# Nanobody variants against a deazaflavin-dependent oxidoreductase

The target is a nitroreductase family deazaflavin-dependent oxidoreductase from Actinomycetes.

Target sequence: MRVEHQGCYAIVASLGGAPTHPAWYYNVQAHPHVELQDGPISRDMIAREVEGAEKAMWWQRAVAAWPDYDEYQKNTDRIIPVFVLEPVAT

Starting nanobody, numbered sequentially rather than by an antibody scheme: QVQLVESGGGLVQAGGSLRLSCAVSGRTFSIFDMGWFRQAPGKEREFVAGIYWFGGSTYVADSAKGRFTISRDNAKNSVYLQMDSLKPEDTALYYCAALAAFPILSLRKEGDYDYWGQGTQVTVSS

This is the structural model for those sequences.
């Protein structure tokens, strides 16, 4: 399952509504150049944490793909972060 | 609390087979990518095999390629490691680990995993 729009992807740091962010959140925050694996295809991407209206749009796309994200947010006081993965310019 | 419990380890002759199981329990509404790691005495823990939740793609370390197969049964919240053609070098404590699904990143990085089992011992005699 992928949250994709126009060649960009979202990754959601939900950890199922746990009270702390997943370990990969901090790793991606520190090292935003990541490799996306999309089936047999691997691509270099740059992660950017989104907020405000942009986050709201990506959150809506994420919930359309996996409705349980809304439940995860209800189950925690932390604001679940979202990164958008953007292609690296060639 | 999420808990991972490995089972299926034991003593086996070289060339034999074992099947390890990892049961995930607790707050199981979360979706996890899963990995198997192992640690031999005096060595660093190393990646053995991993499986993504979505699509079921798998990766196996070069040292185990062609001999080990990872699989999952989401209905049972379980992950399995089928180990065939076992060698004495495979002797180790085998750990199951869970990573929050959908980062679509390498499964080899132990630092990305949030939950770990206690390990199950595999001993391969010559």
């Amino acid at each position: 399952m992928r949250v994709e729009h126009q060649g960009c992807y979202a990754i959601v740091a939900s950890l199922g509504g746990a009270p702390t962010h997943p370990a990969w959140y901090y790793n991606v925050q520190a090292h935003p150049h990541v490799e996306l694996q999309d089936g047999p295809i691997s691509r270099d991407m740059i992660a950017r944490e989104v907020e405000g209206a942009e986050k709201a749009m990506w959150w809506q796309r994420a919930v359309a793909a996996w409705p349980d994200y809304d439940e995860y947010q209800k189950n925690t006081d932390r604001i679940i972060p979202v990164f958008v993965l953007e292609p690296v310019a060639t | 609390q999420v808990q991972l419990v490995e089972s299926g380890g034991g003593l086996v002759q070289a060339g034999g087979s074992l099947r390890l199981s990892c049961a995930v329990s607790g707050r199981t509404f979360s979706i996890f990518d899963m990995g198997w790691f192992r640690q031999a005495p005096g060595k660093e823990r190393e990646f053995v095999a991993g499986i993504y939740w979505f699509g079921g793609s798998t990766y196996v370390a070069d040292s185990a390629k062609g001999r080990f197969t990872i699989s999952r049964d989401n209905a049972k919240n379980s992950v399995y490691l089928q180990m065939d053609s076992l060698k004495p070098e495979d002797t180790a404590l085998y750990y199951c680990a869970a990573l929050a699904a959908f980062p679509i990143l390498s499964l080899r990085k132990e630092g990305d995993y949030d939950y770990w089992g206690q390990g199950t011992q595999v001993t391969v005699s010559s």

All structures and outcomes here are computed, so they are plausible but unverified by measurement.

## p.Tyr115Ile

Is p.Tyr115Ile harmful or helpful?

Prediction: Harmful, apparently. The binder's Tyr115, in CDR3, only grazes target Leu15 and Ala18, yet with isoleucine the model cannot place the binder reliably. Such faint contacts do not explain the loss. The starting design remains the parent.

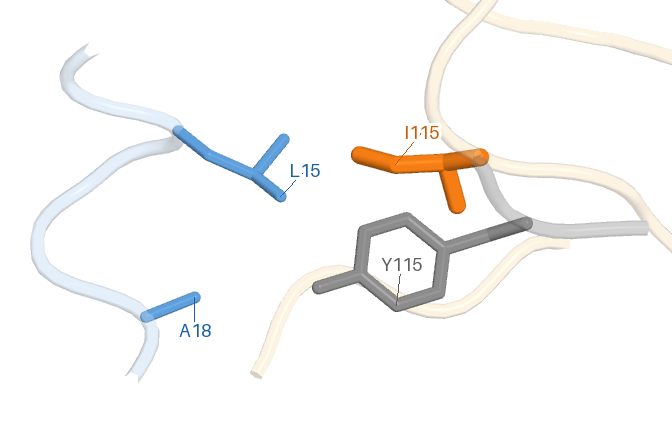
p.Tyr115Ile beside target Leu15 and Ala18, with the old side chain gray, the new one orange and target residues blue. Each close-up shows one of several predicted models, with close polar atoms joined by dashes; the text follows the consensus of the predictions, so the two can differ.

## p.Phe29Tyr

Would p.Phe29Tyr likely compromise the binder's hold on the target?

Prediction: Unlikely; the hold probably stays the same. In CDR1, Phe29 has no lasting target contact, whereas tyrosine rests against target Gly16. Binder Ile31 also reaches target Tyr72, but these additions bring no clear benefit, and the edit is dropped.

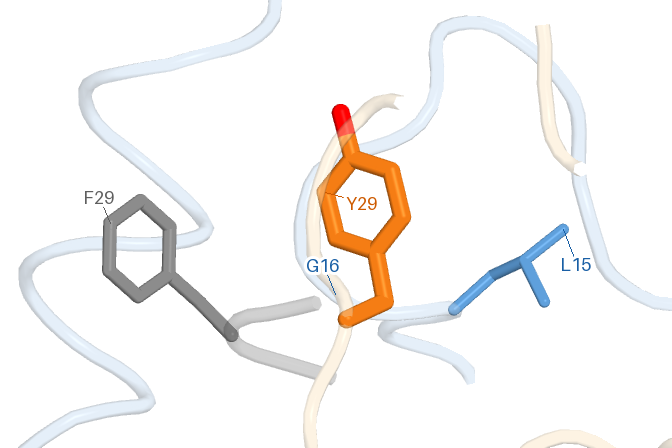
p.Phe29Tyr beside target Leu15 and Gly16.

## p.Ser30Tyr

Is predicted binding better after p.Ser30Tyr, or not?

Prediction: Better, yes. CDR1's Ser30 merely brushes target Tyr72, while tyrosine lies against the target loop at Gly16 and Ala18. These small residues plausibly leave room for a flat ring. This variant becomes the parent.

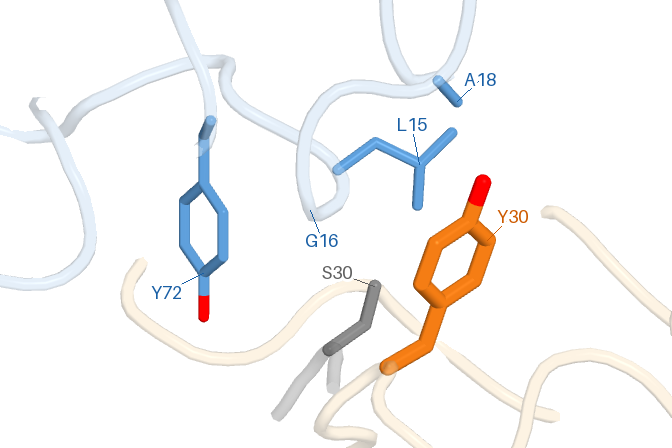
p.Ser30Tyr with target Leu15, Gly16, Ala18 and Tyr72.

## p.Ser106Thr

How does predicted affinity change with p.Ser106Thr?

Prediction: It falls sharply. Ser106, in CDR3, makes glancing contact with target Glu35, and with threonine no dependable complex emerges. The contacts do not reveal why one added methyl costs so much in this parent. The edit is rejected.

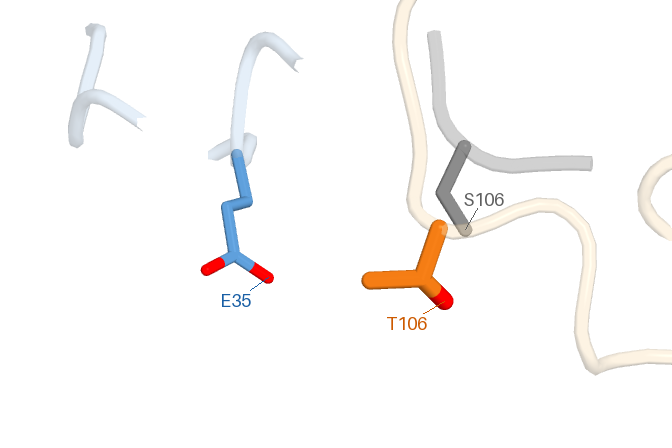
p.Ser106Thr beside target Glu35.

## p.Phe29Gln + p.Asp114Phe

Is p.Phe29Gln + p.Asp114Phe harmful or helpful?

Prediction: Very harmful, apparently, and the binder's placement becomes uncertain. Phe29 only skims target Gly16, but CDR3's Asp114 sits against target Leu15 and Pro22 and hydrogen-bonds to the backbone of Ala23. Phenylalanine's side chain cannot make that bond, which makes it the likelier cause, though neither edit is isolated. The parent stays.

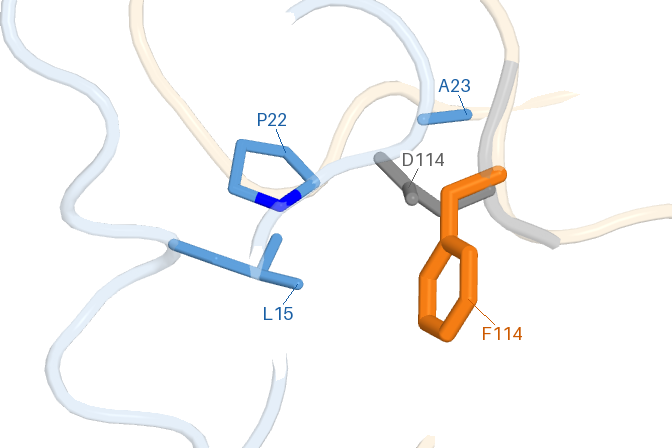
p.Asp114Phe near target Leu15, Pro22 and Ala23, with the variant laid onto the parent's pose.

## p.Leu105Tyr + p.Ser106Asp + p.Asp112Phe

Would p.Leu105Tyr + p.Ser106Asp + p.Asp112Phe likely compromise the hold?

Prediction: Yes, likely severely, with no trustworthy binding arrangement. In the parent's CDR3, Leu105 meets target Val34, Ser106 grazes Glu35, and Asp112 touches Trp24 and hydrogen-bonds to Asn27. Crowding at 105, charge repulsion at 106 or a lost bond at 112 could each contribute. None of the edits is kept.

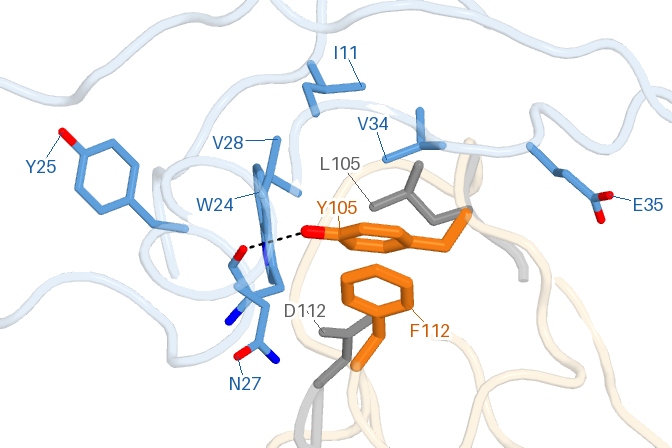
p.Leu105Tyr and p.Asp112Phe near target Trp24, Asn27, Val28 and Val34.

## p.Asp112Tyr

Is predicted binding better after p.Asp112Tyr, or not?

Prediction: Better, yes. The binder gives up Asp112's hydrogen bond to target Asn27, but tyrosine spreads across Trp24, Asn27 and Val28. This largely nonpolar helix face probably suits a ring better than a charge. Elsewhere, binder Arg108 gains a salt bridge with target Glu35, and binder Tyr30 leaves target Gly16. The edit is carried forward.

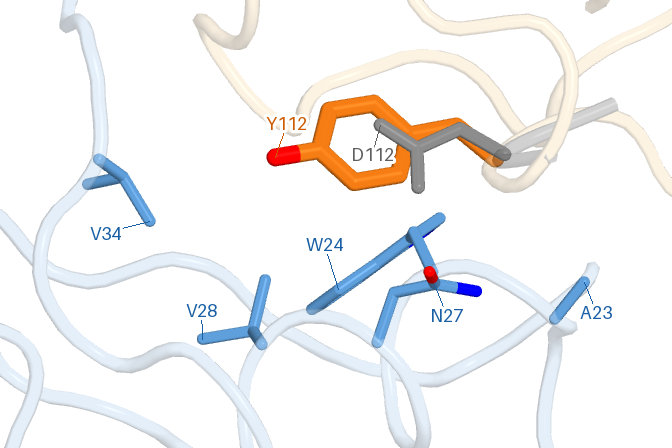
p.Asp112Tyr with target Trp24, Asn27 and Val28.

## p.Pro103Ala

How does predicted affinity change with p.Pro103Ala?

Prediction: It holds steady. CDR3's Pro103 contacts target Ile11 and Trp24, while alanine keeps only Trp24. New contacts may compensate: binder Ile104 reaches target Ile11, binder Leu99 meets target Trp24, and binder Tyr30 returns to target Gly16. The parent keeps proline.

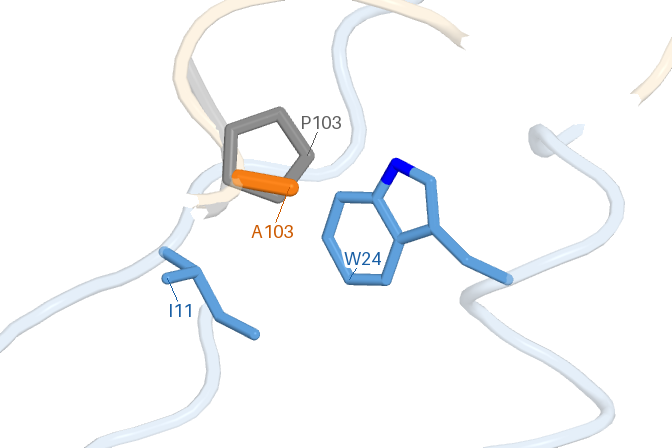
p.Pro103Ala beside target Ile11 and Trp24.

## p.Asp114Ala

Is p.Asp114Ala harmful or helpful?

Prediction: Very harmful, apparently. Binder Asp114 nestles against target Leu15, Pro22 and Ala23 and bonds to the Ala23 backbone; with alanine, the model finds no convincing fit. This lone edit suggests that a polar side chain here anchors CDR3 at the start of the target helix. Aspartate stays.

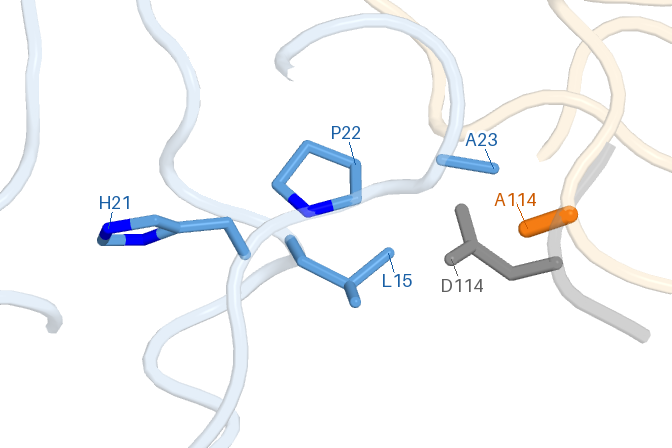
p.Asp114Ala with target Leu15, Pro22 and Ala23.

## p.Tyr30Ser + p.Ser106Thr + p.Leu107Met

Would p.Tyr30Ser + p.Ser106Thr + p.Leu107Met likely compromise the hold?

Prediction: Unlikely; the hold would probably tighten. Binder positions 30 and 107 lack steady target contact both before and after. Where Ser106 grazed target Glu35, Thr106 lies against it and forms a backbone-to-backbone hydrogen bond. Threonine alone hurt an earlier parent, so its effect seems to depend on context, and no edit here earns sole credit. All three enter the parent.

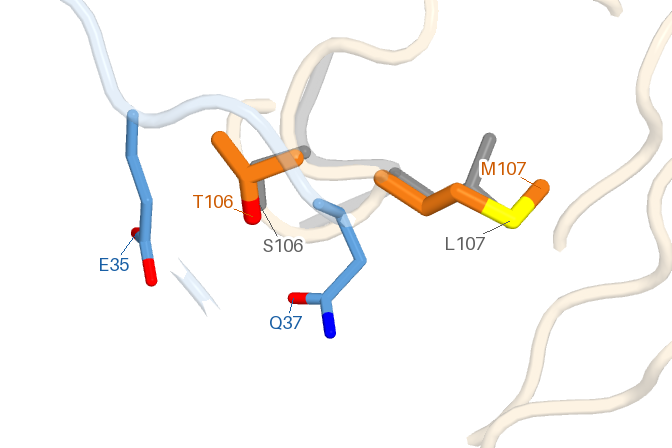
p.Ser106Thr and p.Leu107Met beside target Glu35 and Gln37.

## p.Tyr52Arg + p.Asp114Asn

Is predicted binding better after p.Tyr52Arg + p.Asp114Asn, or not?

Prediction: Yes, much better. In CDR2, Tyr52 only brushes target Gln37, whereas the long, hydrogen-donating arginine bonds to its backbone. Binder Met107 also gains a backbone hydrogen bond to that residue. Asn114 preserves aspartate's contacts with target Leu15, Pro22 and Ala23, including the hydrogen bond, without the charge. Either edit could drive the gain, and both are kept.

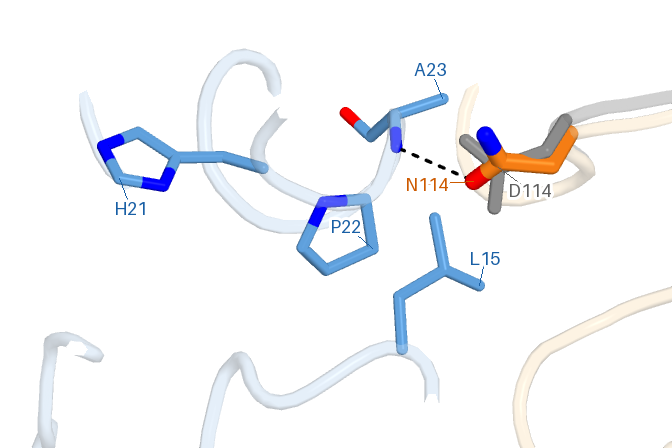
p.Asp114Asn with target Leu15, Pro22 and Ala23.

## p.Tyr59Gly + p.Gly111Tyr + p.Asn114Lys

How does predicted affinity change with p.Tyr59Gly + p.Gly111Tyr + p.Asn114Lys?

Prediction: It falls sharply. Glycine removes the contacts of CDR2's Tyr59 with target Gln37 and Gly39. Lys114 still touches target Leu15 but bonds to Thr20 and the His21 backbone instead of Ala23. In CDR3, Tyr111 contacts and bonds to target Asn27, which glycine only skimmed.

Binder Ile31, Met107 and Lys109 lose their links to target Trp66, Gln37 and Asn27, respectively. The combined losses apparently outweigh the gains, which include binder Leu99 meeting target Trp24 and binder Thr106 bonding to target Gln37. The parent stays.

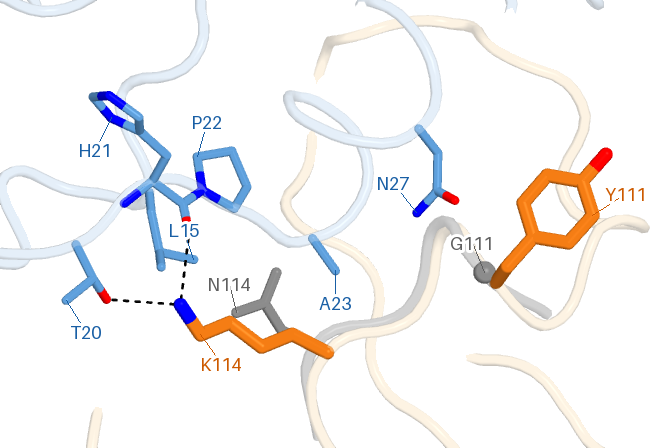
p.Asn114Lys and p.Gly111Tyr near target Leu15, Thr20, His21, Ala23 and Asn27.

## p.Leu105Ile

Is p.Leu105Ile harmful or helpful?

Prediction: Neither, apparently. Binder Leu105 fits against target Ile11, Trp24 and Val34, and isoleucine loses only Ile11. This hydrophobic patch seems to accept either branched shape. Leucine is retained.

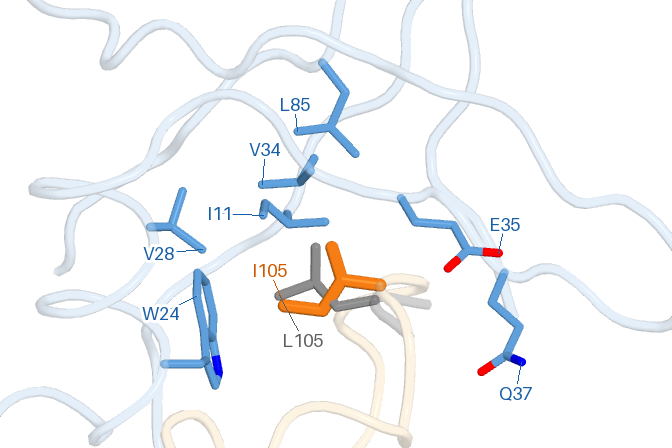
p.Leu105Ile with target Ile11, Trp24 and Val34.

## p.Ile104Thr + p.Thr106Asn + p.Asn114Tyr

Would p.Ile104Thr + p.Thr106Asn + p.Asn114Tyr likely compromise the hold?

Prediction: Yes, likely severely, leaving no reliable placement. Binder Ile104 contacts target Tyr9 and Leu36, and the backbones of binder Ile104 and Thr106 pair with target Gln37 and Glu35. The edits may disturb this strand pairing, put a polar group on a nonpolar surface, and break Asn114's bond to target Ala23. Their effects cannot be separated, and all are dropped.

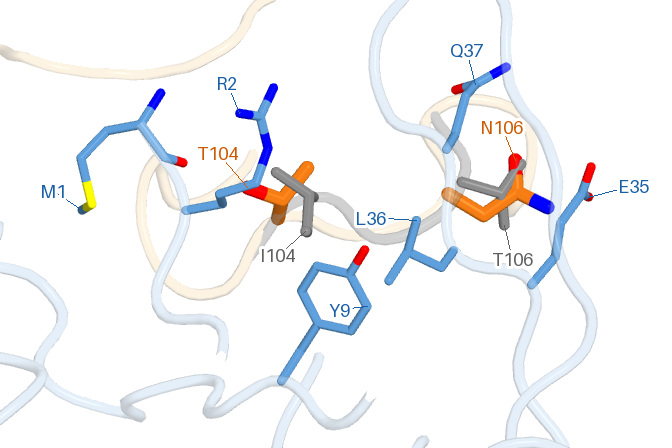
p.Ile104Thr and p.Thr106Asn near target Tyr9, Glu35, Leu36 and Gln37, with the variant laid onto the parent's pose.

## p.Phe29Ser + p.Thr106Ser + p.Asn114Asp

Is predicted binding better after p.Phe29Ser + p.Thr106Ser + p.Asn114Asp, or not?

Prediction: No, it is far worse. Ser29 loses phenylalanine's faint contacts with target Gly16 and Tyr72. Ser106 keeps its pairing with target Glu35, and Asp114 still bonds to target Ala23, though it sits less snugly there. Binder Lys109 loses its bond to target Asn27. These modest changes do not fully explain so large a drop. The parent stays.

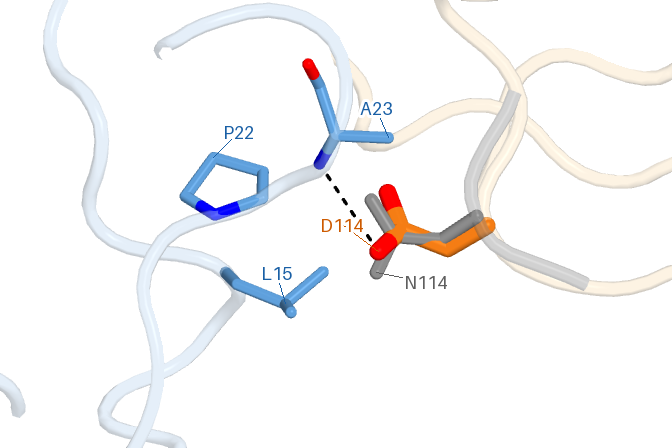
p.Asn114Asp with target Leu15, Pro22 and Ala23.

## p.Thr106Ser

How does predicted affinity change with p.Thr106Ser alone?

Prediction: It falls. Both binder residues touch target Glu35 and pair with its backbone, so the contacts do not explain the difference. Threonine's branched side chain may steady an extended strand in this parent, although it did not help the earlier one. Threonine stays.

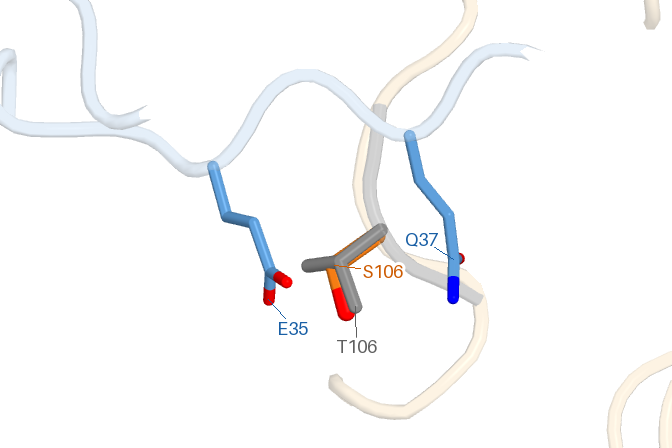
p.Thr106Ser beside target Glu35 and Gln37.

## p.Ser30Phe + p.Ile31Tyr + p.Ile104Val

Is p.Ser30Phe + p.Ile31Tyr + p.Ile104Val harmful or helpful?

Prediction: Neither, apparently. Binder Ser30 now touches target Leu15 and bonds to its backbone; phenylalanine trades that bond for contact with Gly16. Tyr31 meets target Trp66 as isoleucine does. Val104 loses target Tyr9 but keeps Leu36 and the backbone pairing with Gln37. Gains and losses may cancel, and the parent is unchanged.

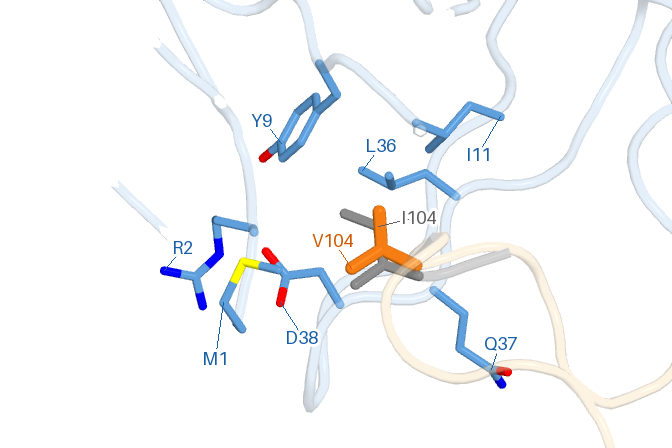
p.Ile104Val with target Tyr9, Leu36 and Gln37.

## p.Tyr59Asn

Would p.Tyr59Asn likely compromise the hold?

Prediction: Yes, likely weakening it. Binder Tyr59 lies across target Gln37 and Gly39 and hydrogen-bonds to the Gly39 backbone. Asparagine reaches only Gln37, suggesting that polarity is not enough without tyrosine's length. The edit is rejected.

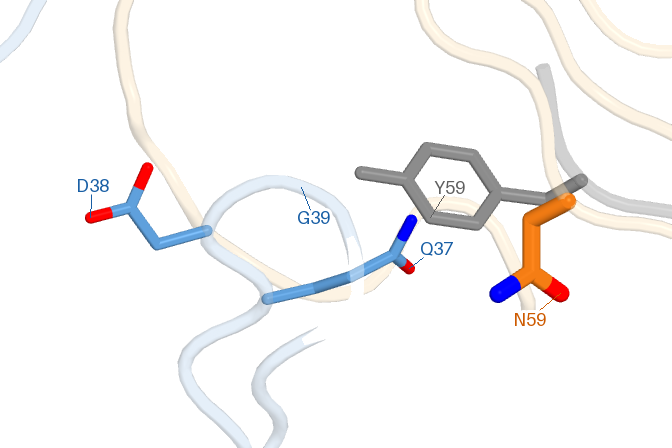
p.Tyr59Asn beside target Gln37, Asp38 and Gly39.

## p.Pro103Gly

Is predicted binding better after p.Pro103Gly, or not?

Prediction: No, it is worse. Glycine gives up proline's contacts with target Ile11 and Trp24 and just grazes Gln37. Binder Phe54 replaces binder Trp53 against target Trp66, while binder Ala100 and Ala101 reach target Leu15 and Trp24. Since alanine was tolerated at 103 in an earlier parent, glycine may be too small or too flexible. Proline stays.

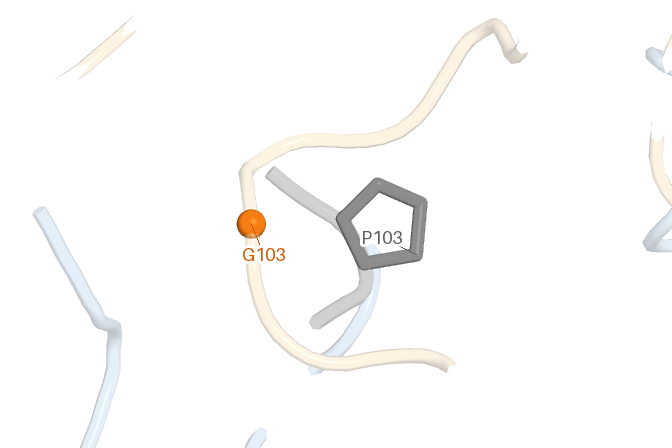
p.Pro103Gly, with the parent laid onto the variant's pose and no target residue close enough to draw.

## The best design overall

The best design carries p.Tyr52Arg + p.Ser106Thr + p.Leu107Met + p.Asp112Tyr + p.Asp114Asn. It is predicted to bind far better than the starting nanobody, with a confidently modelled interface.

Final sequence: QVQLVESGGGLVQAGGSLRLSCAVSGRTFSIFDMGWFRQAPGKEREFVAGIRWFGGSTYVADSAKGRFTISRDNAKNSVYLQMDSLKPEDTALYYCAALAAFPILTMRKEGYYNYWGQGTQVTVSS

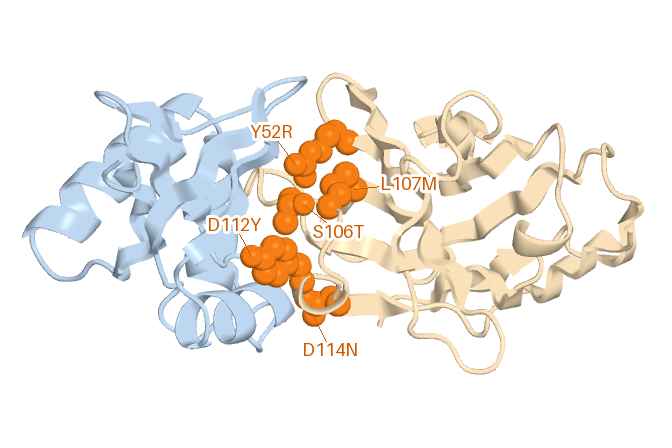
The final complex, with the target pale blue, the binder pale orange and side chains that differ from the start as orange spheres.

## What this target wants from a binder

The predictions favor a CDR3 that pairs its backbone with target Glu35 and Gln37 through binder positions 104 and 106. Threonine suits 106 in the final setting, though not in every parent. Nonpolar side chains at 103 to 105 cover target Tyr9, Ile11, Trp24, Val34 and Leu36, and small aliphatic swaps there appear tolerable.

Along the target helix, they favor tyrosine at binder position 112, over target Trp24, Asn27 and Val28. Position 114 wants a compact polar side chain that bonds to the target's Ala23 backbone, and asparagine fills that role in the best design.

In CDR2, Arg52 and Tyr59 supply long side chains that bond to the backbone of target Gln37 and Gly39. Binder Ile31, Trp53, Phe54 and Phe102 add hydrophobic cover around target Met1 and Trp66, while binder position 30 seems to accept serine or a ring.

The predictions disfavor alanine at binder position 114, glycine at 103, shortening Tyr59, and isoleucine at 115. Aromatics or lysine at 114 also look risky, although they appear only alongside other edits.